Editing a nanobody against a PqqD family protein

The target is a PqqD family protein, with this sequence: MNYSKEDINKWKATHGDLFEISVEGKSCVLHKPTRQDLSYASVIKDPIKMSEVMLKQLWVAGDEEIKTNDELFMAVVAKMDEVLKVKEAEIKKL

The binder is a nanobody, numbered sequentially along its chain, and starts as: QVQLQESGGGLVQPGGSLRLSCAASGTTFGPLRMGWYRQAPGKERELVASISLGIVIKYAESVEGRFTISRDNVKNTLYLQMNSLKPEDTAMYYCRDEYTNSWGQGTQVTVSS

The predicted pose of the binder on its target:
Amino acid sequence: MNYSKEDINKWKATHGDLFEISVEGKSCVLHKPTRQDLSYASVIKDPIKMSEVMLKQLWVAGDEEIKTNDELFMAVVAKMDEVLKVKEAEIKKL
Amino acid sequence: QVQLQESGGGLVQPGGSLRLSCAASGTTFGPLRMGWYRQAPGKERELVASISLGIVIKYAESVEGRFTISRDNVKNTLYLQMNSLKPEDTAMYYCRDEYTNSWGQGTQVTVSS
Repeated sequence: MNYSKEDINKWKATHGDLFEISVEGKSCVLHKPTRQDLSYASVIKDPIKMSEVMLKQLWVAGDEEIKTNDELFMAVVAKMDEVLKVKEAEIKKL
Repeated sequence: QVQLQESGGGLVQPGGSLRLSCAASGTTFGPLRMGWYRQAPGKERELVASISLGIVIKYAESVEGRFTISRDNVKNTLYLQMNSLKPEDTAMYYCRDEYTNSWGQGTQVTVSS
């Protein structure tokens, strides 16, 4: 799927950082999770269902086949670790 | 209050196996990264294995093929199966949950003849 520069810029303005994940000529664009996205997914016990929910919550645009084709879904989910990375913070007592 | 408690460490011979457990209380496991870290005396804590979304797994090169991380969201327990243990695996092992920014107290693994 092709994404215009105009669309990407609009999505960045709304969501911040974006990630494009590609597999076998299919692709999607995901945003970083909000606290609400994380909280919503955290009530799900089944890891596959949790991954499905997270993919849907972070979805900006892409080939819908990724959501329904098991091999494409699992390939995209395997790359989501980079989308989910947490920044490190430091603490200093004042 | 999130509490993480590691168990399953001990003394084993080279080539032996151990299974570490990390039980969580006060919360459930979420989509963010959980992991096992280890720290040998005089060294920095290093990531050994991580799991995200309960299924996206990564290993340090030094343990790949020997260690297996897994997560049970019903029991709120993170596991590390350690096979073919070597003396260089000797360390204090810690679990971490990035969602709660929590660490366990650690469990000692010692591999010696």

Every structure and binding outcome here comes from computer prediction, and none has been measured in an experiment.

What does Phe29Gly, in the binder's CDR1 loop, do to predicted affinity for the target? Nothing meaningful. The phenylalanine only grazes the target's Ser42 and Met50, and glycine still brushes Ser42, so the ring seems to contribute little. Binder Glu98 picks up contact with target Val86, but the starting sequence remains the best design so far.

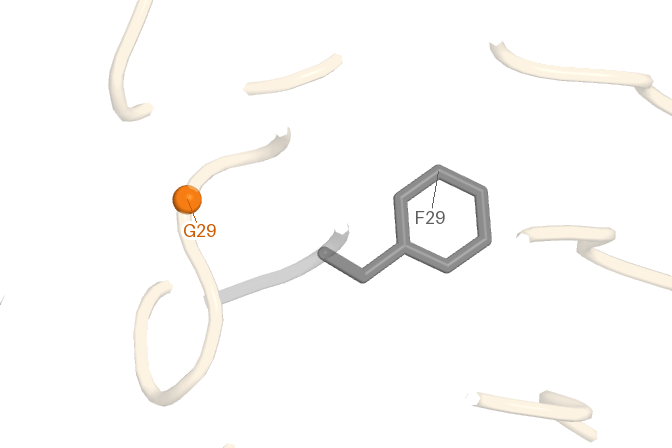
Phe29Gly, with the old binder laid onto the new pose and no target residue near enough to draw; close-ups show old side chains in gray, new ones in orange and target residues in blue. Only one of the repeated predictions is pictured each time, with dashes for its possible hydrogen bonds; the text follows the consensus of the predictions, so the two can differ.

If Gly54His in CDR2 were the only change, would predicted binding remain the same? No, it would fall sharply. The glycine lies just within reach of target Pro47, and with histidine the binder cannot be placed reliably. There may be no room for a ring, or the loop may need glycine's flexibility. Gly54 stays.

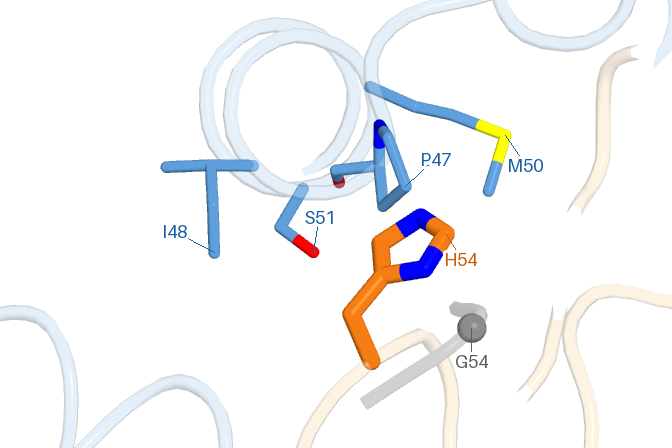
Gly54His, shown with target Pro47, Ile48, Met50 and Ser51.

Plainly put, does Ser52His, also in CDR2, help or harm predicted binding? It harms it badly. Serine makes only glancing contact with target Asp81, yet replacing it leaves the complex with no dependable arrangement. A residue that contributes little may still occupy a space too tight for anything bulky. The edit is dropped.

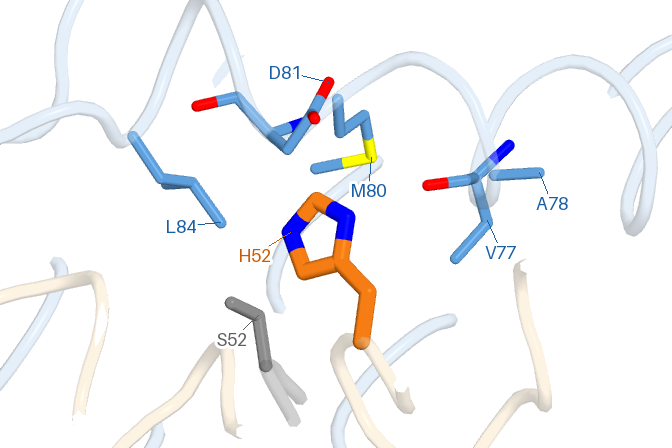
Ser52His, shown with target Val77, Met80, Asp81 and Leu84.

In your opinion, does Arg33Pro in CDR1 push predicted affinity up or down? Neither, it seems. In this design the arginine has no consistent partner, and proline merely skims target Leu84. Nearby, binder Phe29 settles against target Leu38 and Ser39, and the backbone of binder Gly30 hydrogen-bonds to target Ser42. These additions bring no net gain, so Arg33 stays.

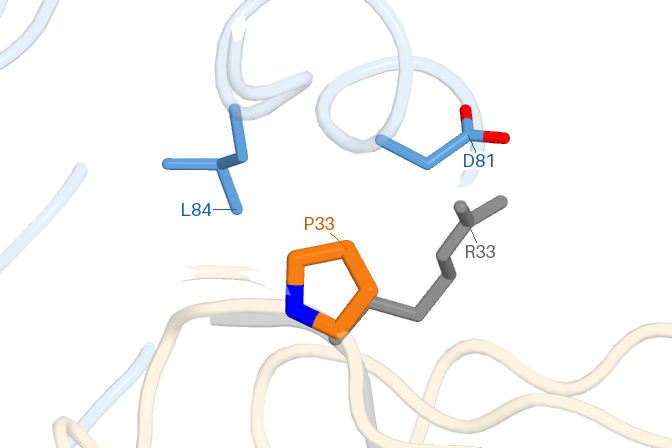
Arg33Pro, shown with target Asp81 and Leu84.

What does Pro31Val in CDR1 do to predicted affinity? It holds about steady. Proline rests against the target's Leu38, Ala41, Ser42, Met50 and Met54, and valine, similarly small and nonpolar, keeps all but Ser42. In the binder's framework, Asn73 loses its hydrogen bond to the backbone of target Lys45, while Val74 gains contact with that lysine. The exchange looks even and is not kept.

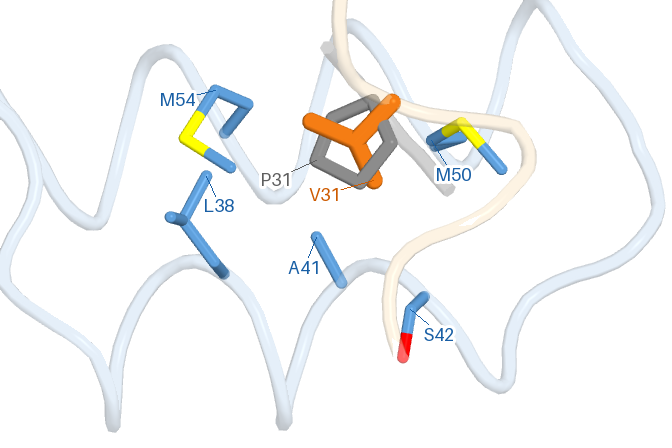
Pro31Val, shown with target Leu38, Ala41, Ser42, Met50 and Met54.

With Phe29Lys as the only difference, would predicted binding stay the same? No, it would increase. Lysine lies against target Ser42, which phenylalanine only grazed, and the loop's contacts shift. Binder Pro31 lets go of target Leu38, Met50 and Met54, while binder Leu32 gains target Ala41, Ser42 and Met50. The benefit may come from seating leucine on this largely nonpolar patch. Removing the ring with glycine did not help, so lysine appears to add something of its own. This becomes the best design so far.

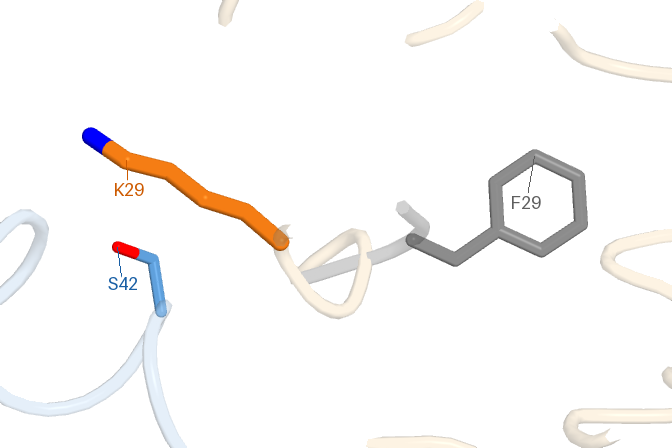
Phe29Lys beside target Ser42, with the old binder laid onto the new pose.

Does Glu98Leu in CDR3 help or harm the binding predicted for this new design? It does great harm. Glutamate touches target Val86 and sits near the like charge of target Glu88, so a nonpolar replacement looks sensible on paper. With leucine, however, no trustworthy complex emerges, and the old contacts do not explain why. The edit is discarded.

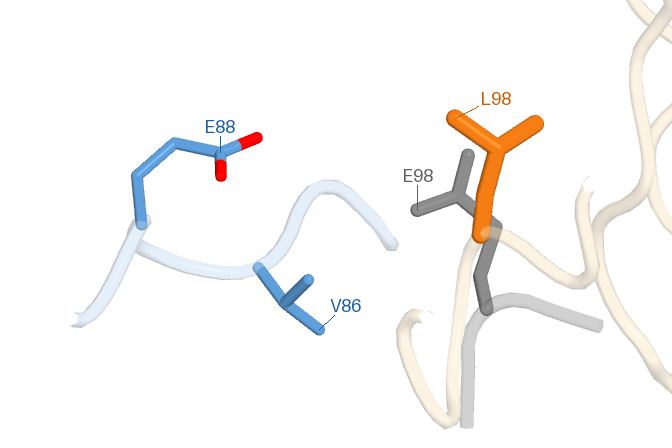
Glu98Leu, shown with target Val86 and Glu88.

Would you expect Arg33Ala to push computed affinity up or down? Down, a long way. In the best design so far, Arg33 now forms a salt bridge with target Asp81 and lies along target Leu84 and Lys85. Alanine has neither the charge nor the reach for this, and the binder's placement becomes uncertain. Proline was probably tolerated earlier because the arginine was not yet engaged. Arg33 is retained.

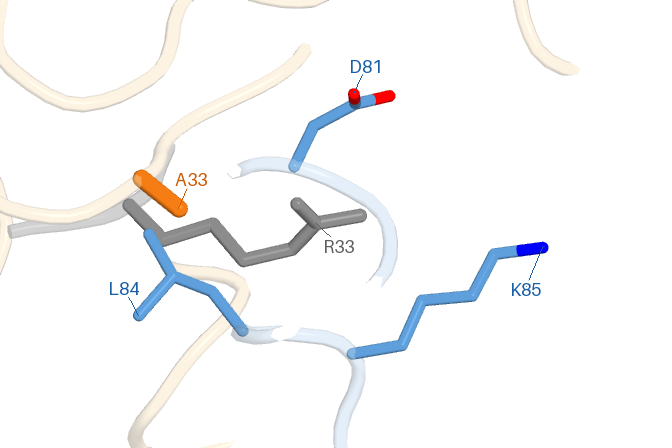
Arg33Ala, shown with target Asp81, Leu84 and Lys85.

What does the gentler Arg33Lys do to predicted affinity? It lowers it. Lysine preserves the salt bridge with target Asp81 but loses target Leu84 and Lys85. Binder Val56 also leaves Asp81, and new contacts from binder Ser52, Leu53 and Tyr99 do not compensate. Charge seems to be only part of the job here, with arginine's longer, flat-ended side chain supplying useful packing too. Arginine stays.

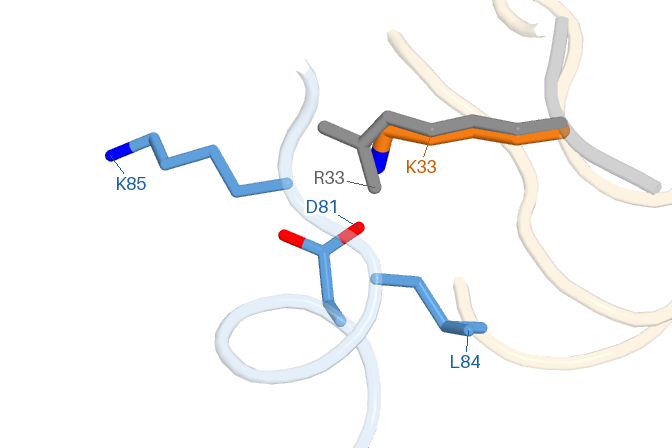
Arg33Lys, shown with target Asp81, Leu84 and Lys85.

If Tyr99Gln in CDR3 were the sole change, would predicted binding be unaffected? No, it would decrease. Tyrosine hydrogen-bonds to the backbone of target Leu84 and presses against target Leu38 and Val86. Glutamine keeps the bond but gives up both nonpolar contacts, which suggests that the ring matters. Around target Asp81, binder Ser52 gains a hydrogen bond as binder Val56 and Lys58 lose contact. The edit is set aside.

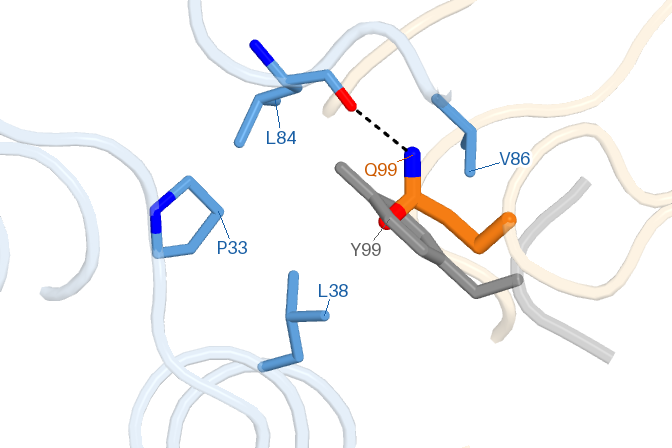
Tyr99Gln, shown with target Pro33, Leu38, Leu84 and Val86.

In plain terms, does Gly30Leu in CDR1 help or harm predicted binding? It harms it severely. Glycine makes a backbone-to-backbone hydrogen bond with target Ser42, while the leucine variant has no reliable docked position. Leucine might disturb that close approach in this version of the loop, though that does not show that every side chain would. It is not kept.

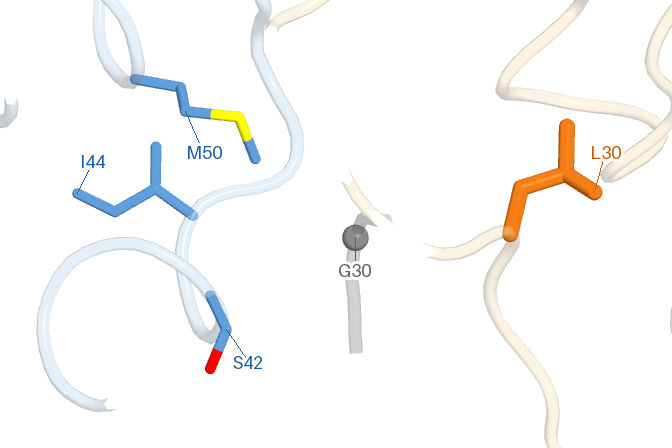
Gly30Leu near target Ser42, Ile44 and Met50, with the variant laid onto the earlier design's pose.

Which way do you think Gly30Asn/Leu32Ile/Glu98Val moves predicted affinity? Up. Asn30 keeps the backbone bond with target Ser42 and adds hydrogen bonds to the backbone of target Ser42 and Ile44. Ile32 holds leucine's contacts and extends to target Met54. Val98 still touches target Val86, without a negative charge beside target Glu88. Binder Lys29 also gains a hydrogen bond to target Ser39, and binder Leu53 reaches target Mettwo-turn neighbor Met80.

Each edit is chemically plausible, but none can be credited separately, and leucine's result at position 98 warns that removing the charge is no guarantee. All three are carried into the new best design so far.

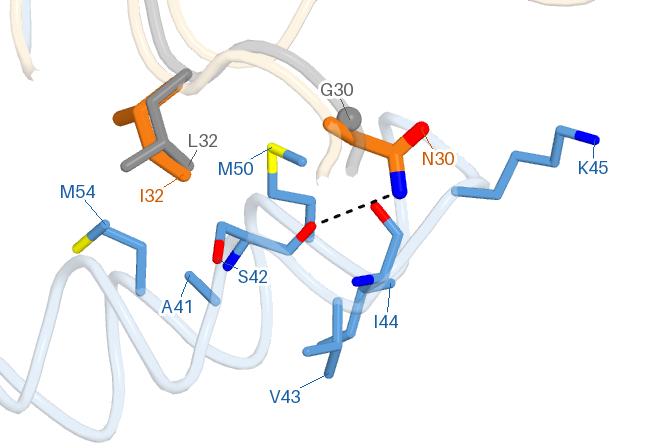
Leu32Ile and Gly30Asn, shown with target Ala41, Ser42, Ile44, Lys45, Met50 and Met54.

What does Pro31Ile do to the affinity predicted for this design? Very little. By now the proline only brushes target Met50, and isoleucine finds no lasting partner. Binder Leu53 loses target Met80 without evident cost. With binder Ile32 covering the nonpolar patch, position 31 seems to have little to do, and proline stays.

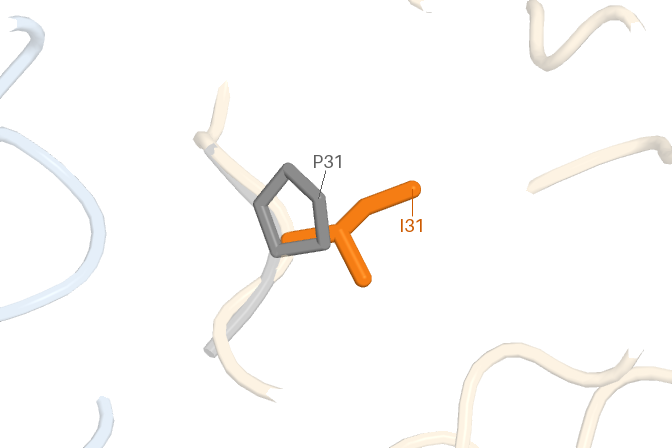
Pro31Ile, with no target residue near enough to draw.

If Leu53Ile in CDR2 were the only difference, would predicted binding hold? No, it would drop steeply. Leucine nestles among the target's Met50, Ser51, Met54, Met80 and Leu84. Isoleucine loses Met50, and binder Arg33 loses Leu84, although a backbone hydrogen bond to Ser51 appears and binder Ile55 gains contacts. Branching closer to the backbone may suit this pocket poorly, but the contacts hardly account for so large a fall. Leu53 remains.

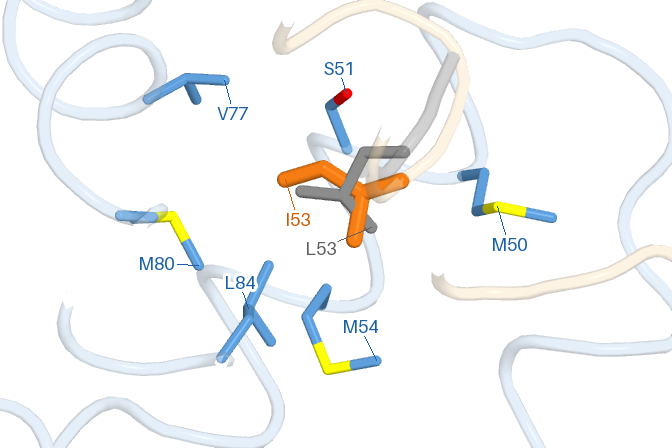
Leu53Ile, shown with target Met50, Ser51, Met54, Met80 and Leu84.

Does Asn30Ile help or harm predicted binding? Neither, really. The backbone bond with target Ser42 survives, and asparagine's additional hydrogen bonds give way to packing against target Ser42, Lys45 and Met50. One kind of contact apparently substitutes for the other. Bulk alone is therefore an unlikely explanation for leucine's earlier result, which may reflect its shape or the different loop around it. Asn30 is kept.

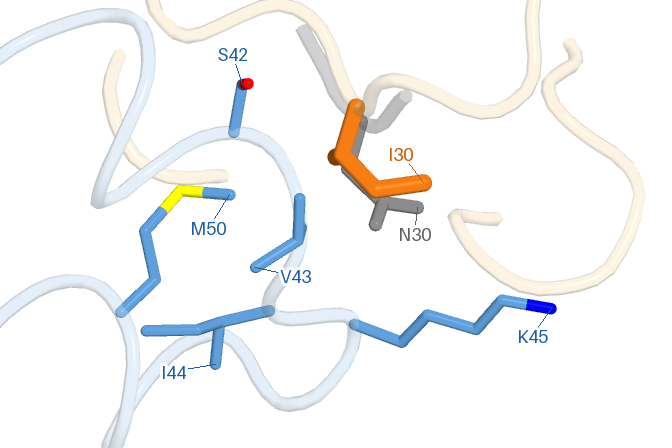
Asn30Ile, shown with target Ser42, Ile44, Lys45 and Met50.

What is your guess for Tyr99Ser: does predicted affinity go up or down? Far down. Serine makes no stable contact, giving up both the packing on target Leu38 and Val86 and the hydrogen bond to the backbone of target Leu84. Gains by binder Ser52, Ile55 and Val56 do not make up for it. Glutamine kept the bond and cost less, suggesting that both of tyrosine's roles count. Tyr99 stays.

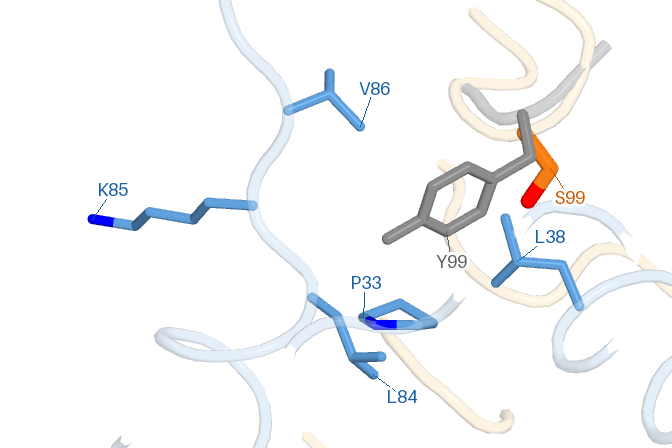
Tyr99Ser, shown with target Leu38, Leu84, Lys85 and Val86.

What does Ile32Ala/Arg33Ile/Ser52Arg do to predicted affinity? It lowers it greatly, and no convincing complex forms in the model. Alanine shrinks the side chain covering target Leu38, Ala41, Ser42, Met50 and Met54. Isoleucine cannot form the salt bridge with target Asp81, and arginine puts bulk where serine just skimmed target Leu84. Any of these could contribute, so the blame cannot be divided. None is kept.

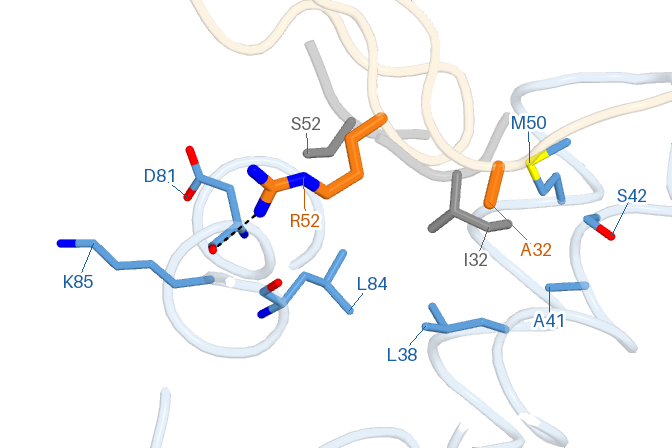
Ile32Ala and Ser52Arg, shown with target Leu38, Ala41, Ser42, Met50, Asp81 and Leu84.

If Ser50Val in CDR2 were the only change, would predicted binding remain the same? No, it would increase. Serine and valine both make only marginal contact with target Asp81, so the contacts do not explain the gain. Valine favors beta strands and might steady the binder beneath its loops, but that is conjecture. The edit is kept.

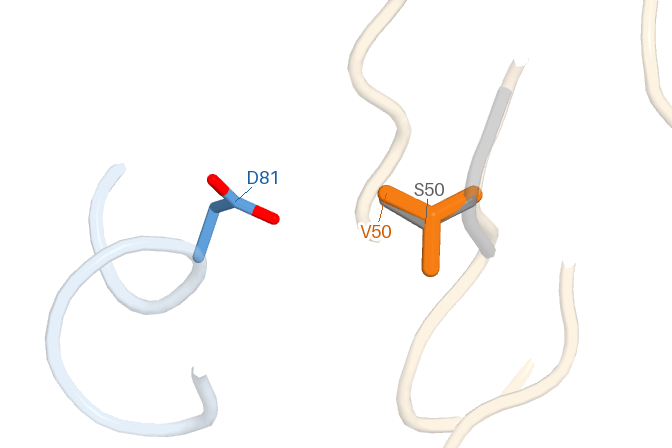
Ser50Val, shown with target Asp81.

This design, carrying Phe29Lys/Gly30Asn/Leu32Ile/Ser50Val/Glu98Val, is the best overall. It is predicted to bind far better than the starting design, with a confidently modelled interface.

Its sequence is: QVQLQESGGGLVQPGGSLRLSCAASGTTKNPIRMGWYRQAPGKERELVAVISLGIVIKYAESVEGRFTISRDNVKNTLYLQMNSLKPEDTAMYYCRDVYTNSWGQGTQVTVSS

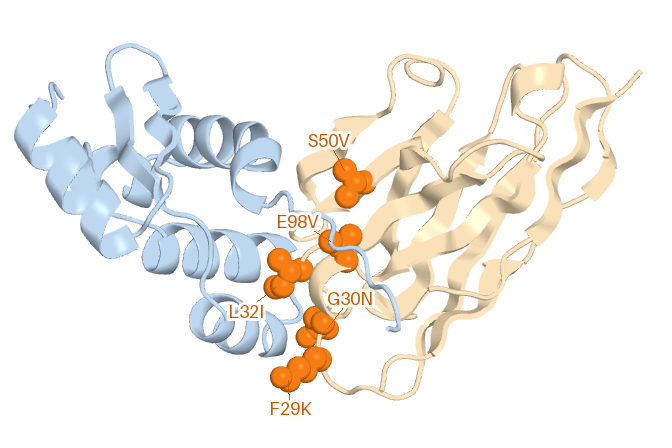
The whole final complex, with the target in pale blue, the binder in pale orange and the side chains that differ from the start as orange spheres.

The predictions favor a binder that covers the target's nonpolar helical surface with well-fitted side chains. Binder Ile32 spans target Leu38, Ala41, Met50 and Met54, while binder Leu53 sits between those methionines and target Met80 and Leu84. Binder Ile55 and Val56 cover target Val77. Binder Tyr99 supplies both a ring against target Leu38 and Val86 and a hydrogen bond to the backbone of target Leu84, with binder Val98 also touching Val86.

Around that surface, the predictions favor arginine at binder position 33, pairing with target Asp81 and packing beside it. Binder Arg96 forms another salt bridge, with target Glu88, though it was never varied. Position 30 holds a backbone bond to target Ser42 with either asparagine or isoleucine. Lysine is preferred at 29 and valine at 50, while 31 accepts the nonpolar replacements tried.

The predictions argue against bulky residues at binder positions 52 and 54, smaller polar replacements for Tyr99, and shortening Arg33 once it is engaged. They also disfavor leucine at 30 or 98 and isoleucine at 53, so on this target even similar nonpolar side chains should not be assumed interchangeable.